Engineer: The target is a carboxypeptidase regulatory-like domain-containing protein from Undibacterium.

Target sequence: MKLMKLASLLPLSLSLCLSMPALAAGSNCSNKDIACVTGGIGSTEREELQQQAGQYNLWLRTAANKSGAYLADIKVIVRDDKTKAVLLTTTLDGPWLFLNLPEGRYEVETQYHDKTKRSDQIVKKITEIKKGSQRQMMMYFEASNVGELNYQPAQ

Starting binder, an 80-residue minibinder: MIYLLLIYHKSTGKFELKLSKKLPSLKIEMIFNFKNDWVYYYEGEDKVVFAFEMDDDSEETIKAAKEAAEKLKKKYEKKL

Predicted structure:
């Protein structure tokens, strides 16, 4: 039995067994052109997403103006800034959205629906993605239904 | 105002449902709508609380809130 046959099997097999990295954090919203993950409901998931952040070049976060509390369930639309063609639409599965966008200029639109007022708030920001760049983007909304913050239940 | 609290106990990994007239005595971390219910999210050292705002305390409203809480639990239990 030749030693070279055994050595060639071990490196390749181990590499293939380690190729399941996408199971750990967030909800996948990718399409064929744009890698996309959303999440961040709990502190554990946010820590896990932050460890992945280097794989993405745009980090979008959504929060309430006054309280600073995160907002989930925001609708996001990414468009080419010149043509206005829609490139990605997703609803956030938490307050965070990480994107890997090709080089280009984009309009990022976020929509918060206030069901109490039966109204939408729309925030748009333009961003330019260059090779090797990474961008943070915060979207702030008025959250009209922020209730009582500080009382322990179950007494 | 009456809330349905979905409580996750970090030490045991178990969920608990409670009705309460008051929100948790914790800093609010997140606010969102889940299937037409307002949800307030709180996280402390030993627990996570999802507080559902209810319109009233009728049997129908409580049943609907419990169903929404079970769907939310299933959606997020692996993320906690």
């Amino acid at each position: 039995m030749k030693l070279m046959k055994l050595a060639s099997l071990l490196p390749l097999s181990l590499s293939l067994c380690l190729s399941m990295p996408a199971l750990a954090a967030g909800s996948n919203c990718s399409n064929k052109d744009i890698a996309c993950v959303t999440g961040g409901i709990g502190s554990t998931e946010r820590e896990e997403l932050q460890q992945q952040a280097g794989q993405y070049n745009l980090w979008l976060r959504t929060a309430a103006n006054k309280s600073g509390a995160y907002l989930a369930d925001i609708k996001v639309i990414v468009r080419d800034d010149k043509t206005k063609a829609v490139l990605l639409t997703t609803t956030l599965d938490g307050p965070w959205l990480f994107l890997n966008l090709p080089e280009g200029r984009y309009e990022v639109e976020t929509q918060y629906h206030d069901k109490t007022k039966r109204s939408d708030q729309i925030v748009k920001k333009i961003t330019e993605i260059k090779k090797g760049s990474q961008r943070q983007m915060m979207m702030y909304f008025e959250a009209s239904n922020v209730g009582e913050l500080n009382y322990q239940p179950a007494q | 105002m009456i809330y349905l609290l979905l409580i996750y106990h970090k030490s045991t990994g178990k969920f608990e449902l409670k009705l309460s007239k008051k929100l948790p005595s914790l800093k609010i971390e997140m606010i969102f709508n889940f299937k037409n219910d307002w949800v307030y999210y709180y996280e402390g050292e030993d627990k996570v609380v999802f507080a559902f705002e209810m319109d009233d305390d009728s049997e129908e409203t409580i049943k609907a809130a419990k169903e929404a809480a079970e769907k939310l639990k299933k959606k997020y239990e692996k993320k906690l």

How does the binder sit?

Analyst: All structures and binding effects here are computed predictions rather than experimental measurements. The binder's third strand runs along a target strand, with Glu29 making a backbone hydrogen bond to target Tyr70 and a salt bridge to target Arg46. Met30 lies against target Ile41, Tyr70 and Pro95, and Ile31 against target Ala69 and Val146. From the binder's fourth strand, Trp38 reaches target Tyr112, Lys115 and Thr116, while Glu43 hydrogen-bonds to target Ser43. The binder's helix sets Tyr76 on target Ile41 and pairs Lys75 and Lys79 with target Asp93.

Engineer: Call the best design so far the parent sequence, and compare each variant with it. What do the binder mutations Leu5Ile and Ser20Met do?

Analyst: They give a predicted loss. These positions, in the first and second strands, have no stable target contact, and the variant cannot be placed reliably, so contacts do not explain the result.

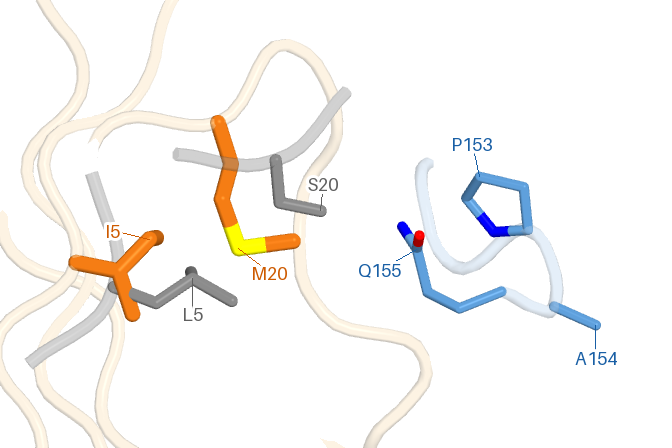
Leu5Ile and Ser20Met, with old side chains in gray, new ones in orange, and target Pro153, Ala154 and Gln155 in blue. Only one of the repeated predictions is pictured each time, with dashes for its possible hydrogen bonds; some don't hold up in repeat predictions, and the text doesn't count them.

Engineer: What about Ile31Phe with Trp38Asn?

Analyst: Predicted binding is essentially unchanged, so the parent sequence stays. The binder shifts, and Phe31 only grazes target Tyr70 and Ala72, without isoleucine's packing or backbone bond. Asn38 keeps a hydrogen bond to target Thr116 but gives up tryptophan's packing. The contacts do not show why this costs so little.

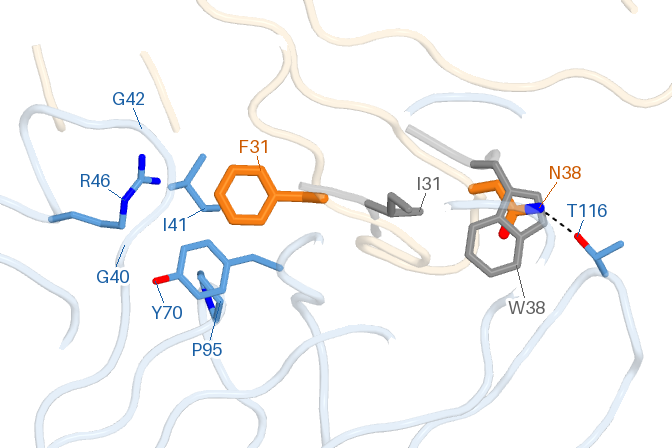
Ile31Phe and Trp38Asn, with target residues including Ile41, Tyr70 and Thr116.

Engineer: And Lys22Leu with Tyr76Phe?

Analyst: The predicted effect is negative. Lys22 is in a loop without lasting target contact, while Tyr76 rests on target Ile41. Phenylalanine keeps the ring and drops the hydroxyl, but with no dependable model of this complex, the cause stays open.

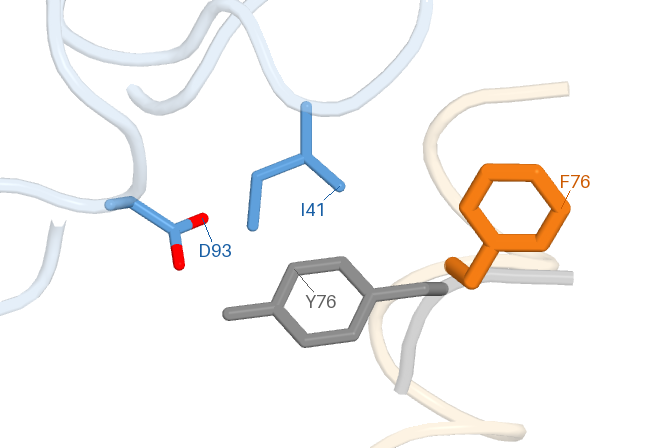
Tyr76Phe beside target Ile41 and Asp93.

Engineer: How do Glu29Asp and Met30Val fare in the third strand?

Analyst: They bring a large predicted gain, and both enter the parent sequence. Asp29 keeps the salt bridge to target Arg46 and the backbone bond to target Tyr70. Val30 still meets target Ile41 and Tyr70, though no longer Pro95. Nearby, Ile31 gains target Leu71 and binder Phe32 gains target Ile41, while binder Lys79 loses its contacts. Shorter side chains may let the strands settle together, and valine favors strand geometry, but neither mutation can be credited alone.

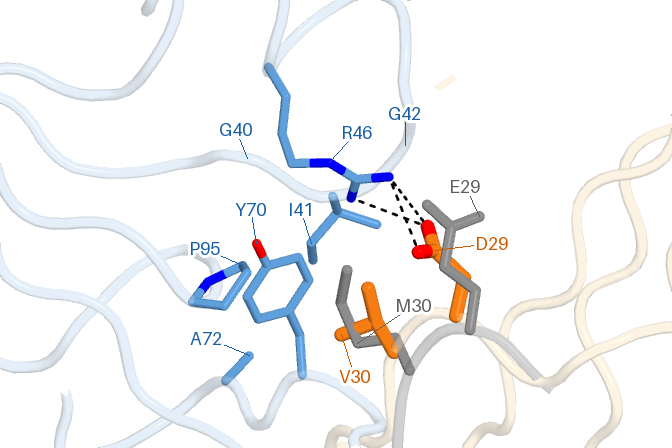
Glu29Asp and Met30Val among target Ile41, Arg46, Tyr70 and Pro95.

Engineer: What about Tyr40Arg and Glu43Gln in the fourth strand?

Analyst: This variant is predicted to bind much worse. In the parent sequence, Tyr40 leans on target Asn145, and Glu43 hydrogen-bonds to the backbone and side chain of target Ser43. Neutral glutamine may accept those bonds less well, and arginine may miss the ring's packing, but the new placement is too uncertain to tell.

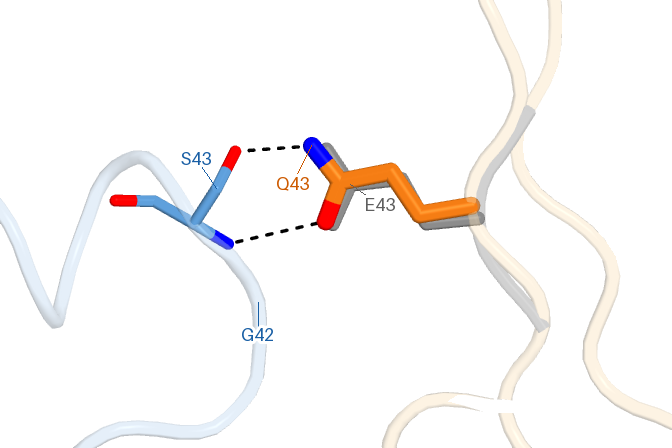
Glu43Gln beside target Gly42 and Ser43.

Engineer: And Asn36Glu with Tyr41His?

Analyst: That is a predicted loss. Loop residue 36 keeps its backbone hydrogen bond to target Lys115. In the fourth strand, Tyr41 covers target Ile41 and Gly42, whereas histidine reaches only the isoleucine, so a smaller, more polar ring may suit this patch less. Despite some new contacts elsewhere, binder Asn33 also loses target Asp73 and Lys115.

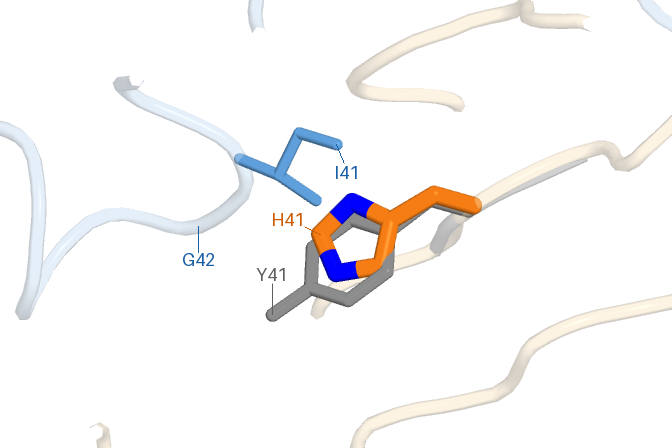
Tyr41His with target Ile41 and Gly42.

Engineer: What happens with Tyr3Ile and Asp29His?

Analyst: The design is predicted to bind worse. His29 keeps the backbone bond to target Tyr70 and touches target Ala69, but the salt bridge to target Arg46 disappears, a plausible cost. First-strand position 3 loses a faint contact with target Val146, the binder shifts, and its Asn33 again loses its partners.

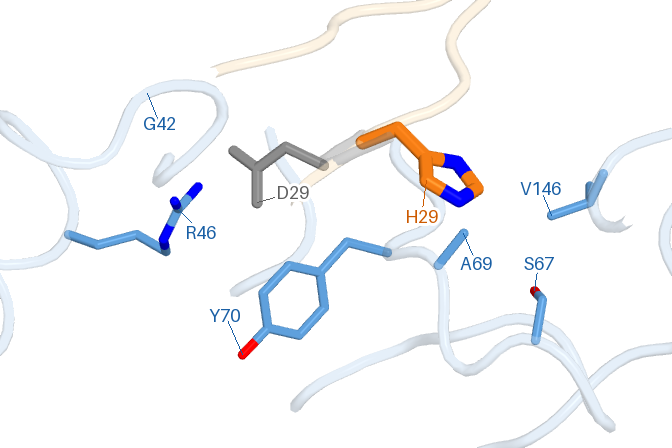
Asp29His among target Arg46, Ala69 and Tyr70.

Engineer: How about Val30Met with Tyr76Ala?

Analyst: The predicted effect is strongly negative. Both Val30 and Tyr76 press on target Ile41, and the variant has no trustworthy placement. Restoring methionine may undo some of the earlier gain, while alanine removes a ring from the same hydrophobic patch.

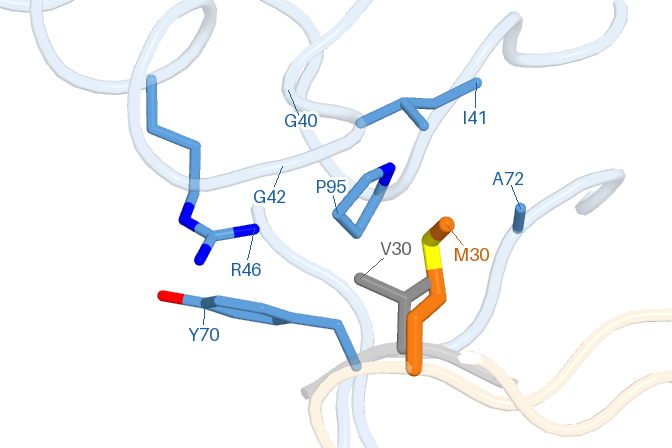
Val30Met among target Ile41, Tyr70 and Pro95.

Engineer: And the loop mutations Pro24Ala and Ile28Met?

Analyst: A large predicted loss follows. Pro24 has no persistent target contact, and Ile28 touches target Gly147. More flexible residues might loosen the approach to the third strand, but there is no reliable complex to support that guess.

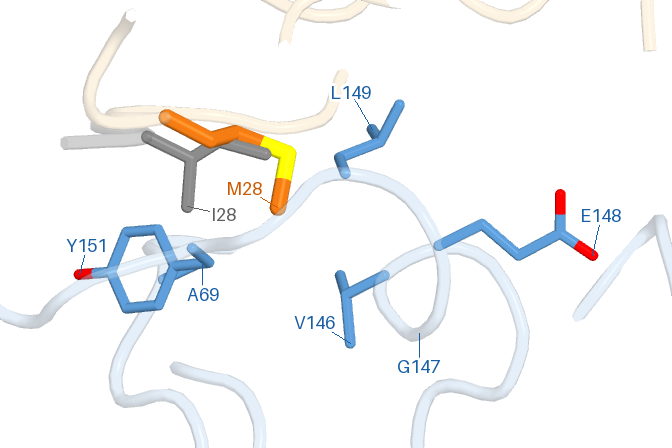
Ile28Met with target Ala69, Gly147 and Leu149.

Engineer: What do Asp29Trp and Trp38Leu do?

Analyst: They are predicted to make binding much worse. Tryptophan cannot replace Asp29's charge pairing with target Arg46. Trp38 lies against target Lys115 and Asn145 and hydrogen-bonds to target Thr116, which leucine's side chain cannot do. Either could matter, and the new contacts are unresolved.

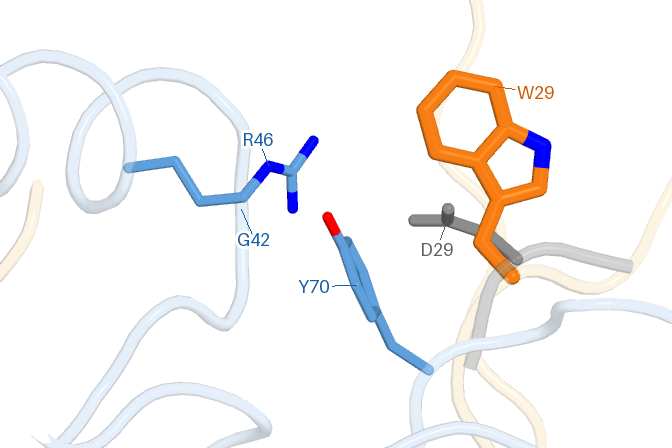
Asp29Trp with target Gly42, Arg46 and Tyr70.

Engineer: What about Leu26Lys and Lys75Tyr?

Analyst: The predicted loss is large. Loop position 26 goes from no stable contact to brushing target Asn150 and Ala154. On the helix, Tyr75 forfeits the salt bridge to target Asp93, which may help orient the binder. The binder moves, and its Tyr76 leaves target Ile41 while its Trp38 loses the bond to target Thr116.

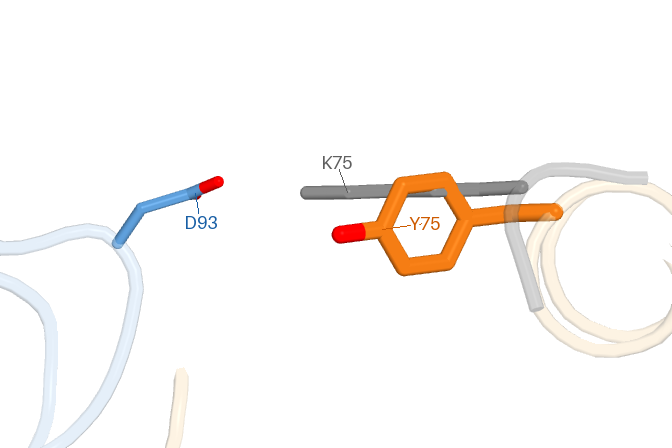
Lys75Tyr with target Asp93.

Engineer: And Ile31Phe with Trp38Thr?

Analyst: This variant is predicted to bind better and becomes the parent sequence. Phe31 keeps the backbone bonds to target Tyr70 and Ala72 and the packing against target Ala69 and Leu71. It trades target Asn145 for Ala64 and Ala143, suggesting that the ring fills a hydrophobic hollow more fully. Thr38 only skims target Lys115, losing tryptophan's broader contacts. Meanwhile, binder Val30 gains target Pro95, and binder Asn33 bonds to the backbone of target His113.

Ile31Phe was neutral alongside Trp38Asn, so its value may depend on residue 38 or on having Asp29 and Val30 in place.

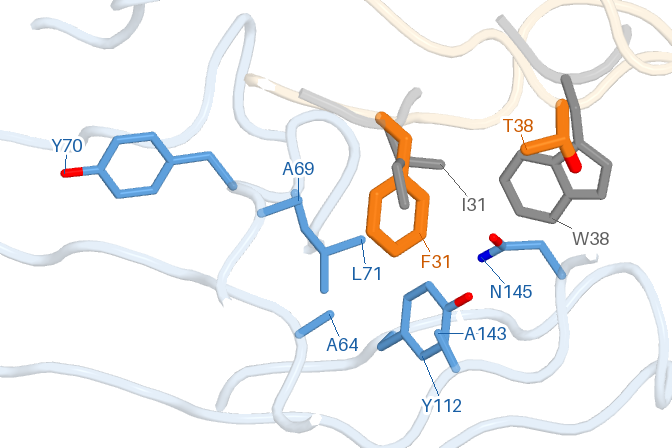
Ile31Phe and Trp38Thr among target Ala64, Ala69, Leu71, Ala143 and Asn145.

Engineer: How about Leu4Val with Tyr41Phe?

Analyst: The predicted effect is positive, and both mutations carry forward. First-strand position 4 has no stable target contact either way. Phe41 covers target Ile41 and Gly42 as tyrosine did, while binder Tyr40 loses a hydrogen bond to target Asn145, so contacts alone do not explain the gain. Together with the histidine variant, this hints at a preference for a nonpolar ring, though Val4 could act through the fold.

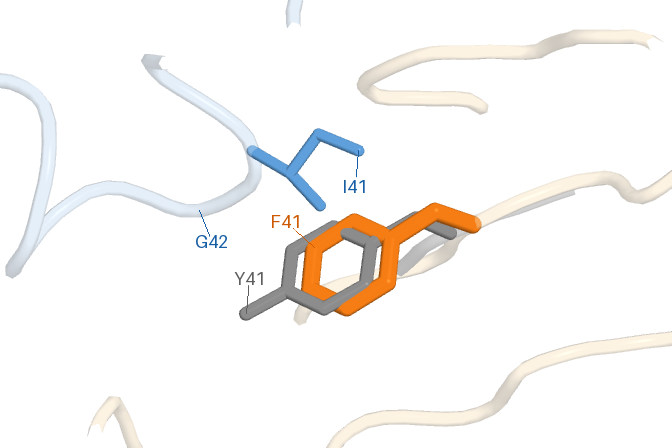
Tyr41Phe with target Ile41 and Gly42.

Engineer: What happens with Phe31Val and Tyr40Ile?

Analyst: They produce a large predicted loss. Val31 keeps the backbone bonds but packs only against target Val146, abandoning the hollow around target Leu71. Tyr40 lies on target Asn145 and Gly147 and bonds to the backbone of target Val146 and Gly147, whereas Ile40 merely grazes target Leu149. Strand pairing apparently cannot make up for losing both rings.

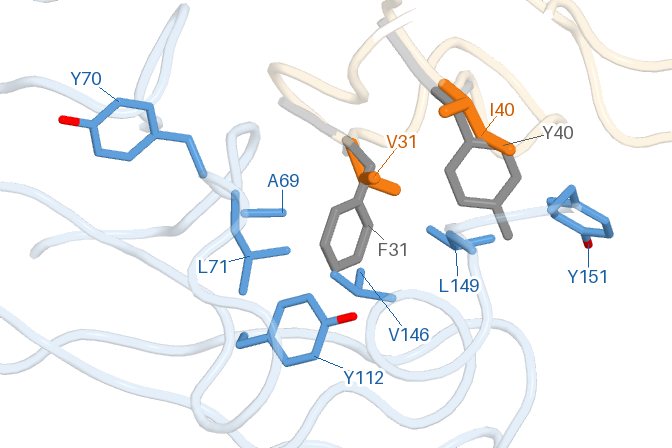
Phe31Val and Tyr40Ile among target Ala69, Leu71, Val146 and Leu149.

Engineer: And Asn36Asp with Glu77Phe?

Analyst: This pair is predicted to bind worse. Residue 36's backbone bond to target Lys115 fades to a slight touch, binder Asp55 loses its salt bridge to that lysine, and binder Ile28 leaves target Ala69. Helix position 77 has no stable target contact before or after, so the disturbance around the lysine may be responsible.

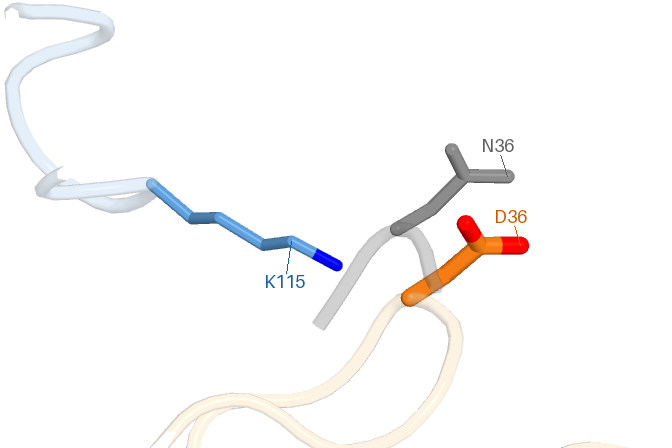
Asn36Asp with target Lys115.

Engineer: What about Glu53Pro and Asp55Glu?

Analyst: Their predicted effect is strongly negative. Glu53, in the fifth strand, rests on target Val146, and loop residue Asp55 pairs with target Lys115. Proline removes a backbone hydrogen-bond donor and may distort the strand, while glutamate may misplace the charge. No credible placement emerges to distinguish these ideas.

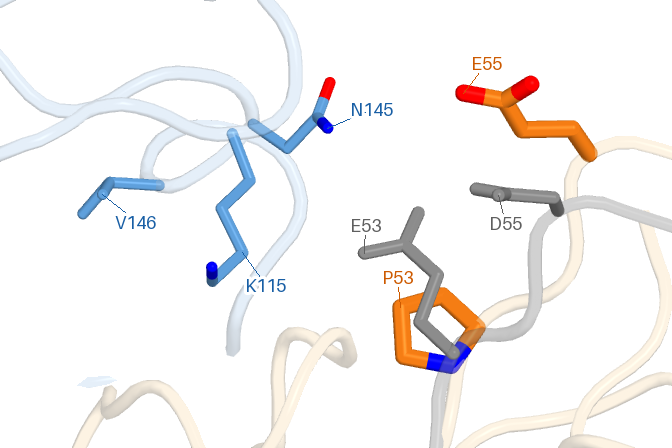
Glu53Pro and Asp55Glu with target Lys115, Asn145 and Val146.

Engineer: How do Ile28Gln and Glu43Lys fare?

Analyst: The variant is predicted to bind far worse. Ile28 has a nonpolar contact with target Ala69 that glutamine may serve poorly, and lysine cannot accept the hydrogen bonds that Glu43 takes from target Ser43. Both explanations are inferences, since the variant's position is uncertain.

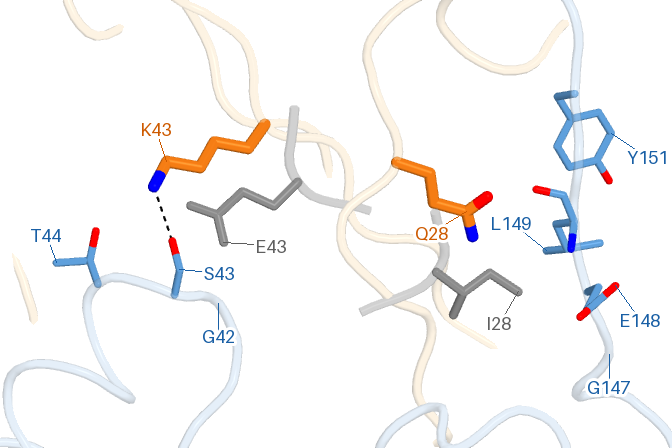
Ile28Gln and Glu43Lys with target Ser43, Thr44, Leu149 and Tyr151.

Engineer: And Asn36Gly with Lys78Ala?

Analyst: They give a predicted loss. Gly36 retains the backbone bond to target Lys115, and helix position 78 has no lasting target contact in either form. Yet the binder shifts, perhaps through glycine's flexibility. Its Phe31 and Tyr40 both leave target Asn145, and Tyr40 loses its bond to target Val146.

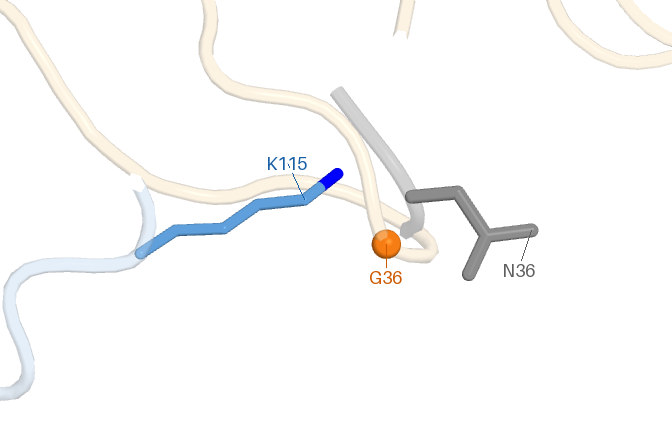
Asn36Gly with target Lys115.

Engineer: Which design comes out best overall?

Analyst: It is this sequence: MIYVLLIYHKSTGKFELKLSKKLPSLKIDVFFNFKNDTVYFYEGEDKVVFAFEMDDDSEETIKAAKEAAEKLKKKYEKKL

It carries Leu4Val, Glu29Asp, Met30Val, Ile31Phe, Trp38Thr and Tyr41Phe. It is predicted to bind far better than the starting design, with a confidently modelled interface.

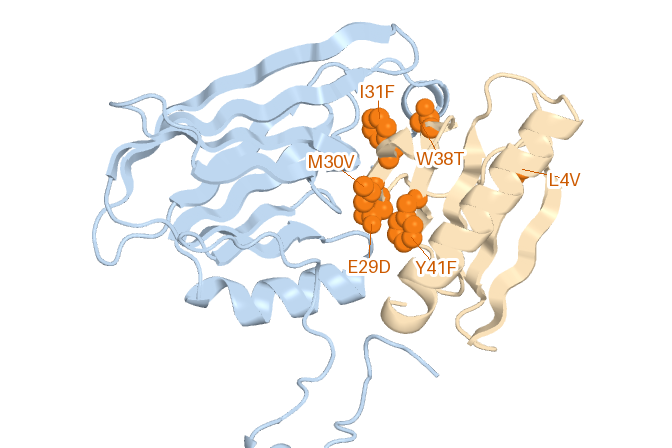
The whole final complex, with the target pale blue, the binder pale orange, and side chains that differ from the start as orange spheres.

Engineer: What does this target want from a binder?

Analyst: The predictions favor a strand that pairs with the backbone of target Tyr70 and Ala72. It carries a short acid at 29 for target Arg46, a compact hydrophobic residue at 30 for target Ile41 and Tyr70, and an aromatic ring at 31 for the hollow formed by target Ala64, Ala69, Leu71 and Ala143.

On the next binder strand, they favor threonine at 38, which bonds to target Asn145 in the final model, and tyrosine at 40 for the backbone of target Val146 and Gly147. Position 41 suits a nonpolar ring over target Ile41 and Gly42, and position 43 a glutamate for target Ser43. Around the edges, they favor keeping binder Ile28 on target Ala69, binder Asn36 and Asp55 at target Lys115, binder Lys75 at target Asp93, and binder Tyr76 on target Ile41.

They disfavor removing the charges at binder positions 29, 43 and 75, stripping the rings from 31, 40 and 76, or putting proline in the fifth strand. Because the mutations come in pairs, each single-position preference remains an inference.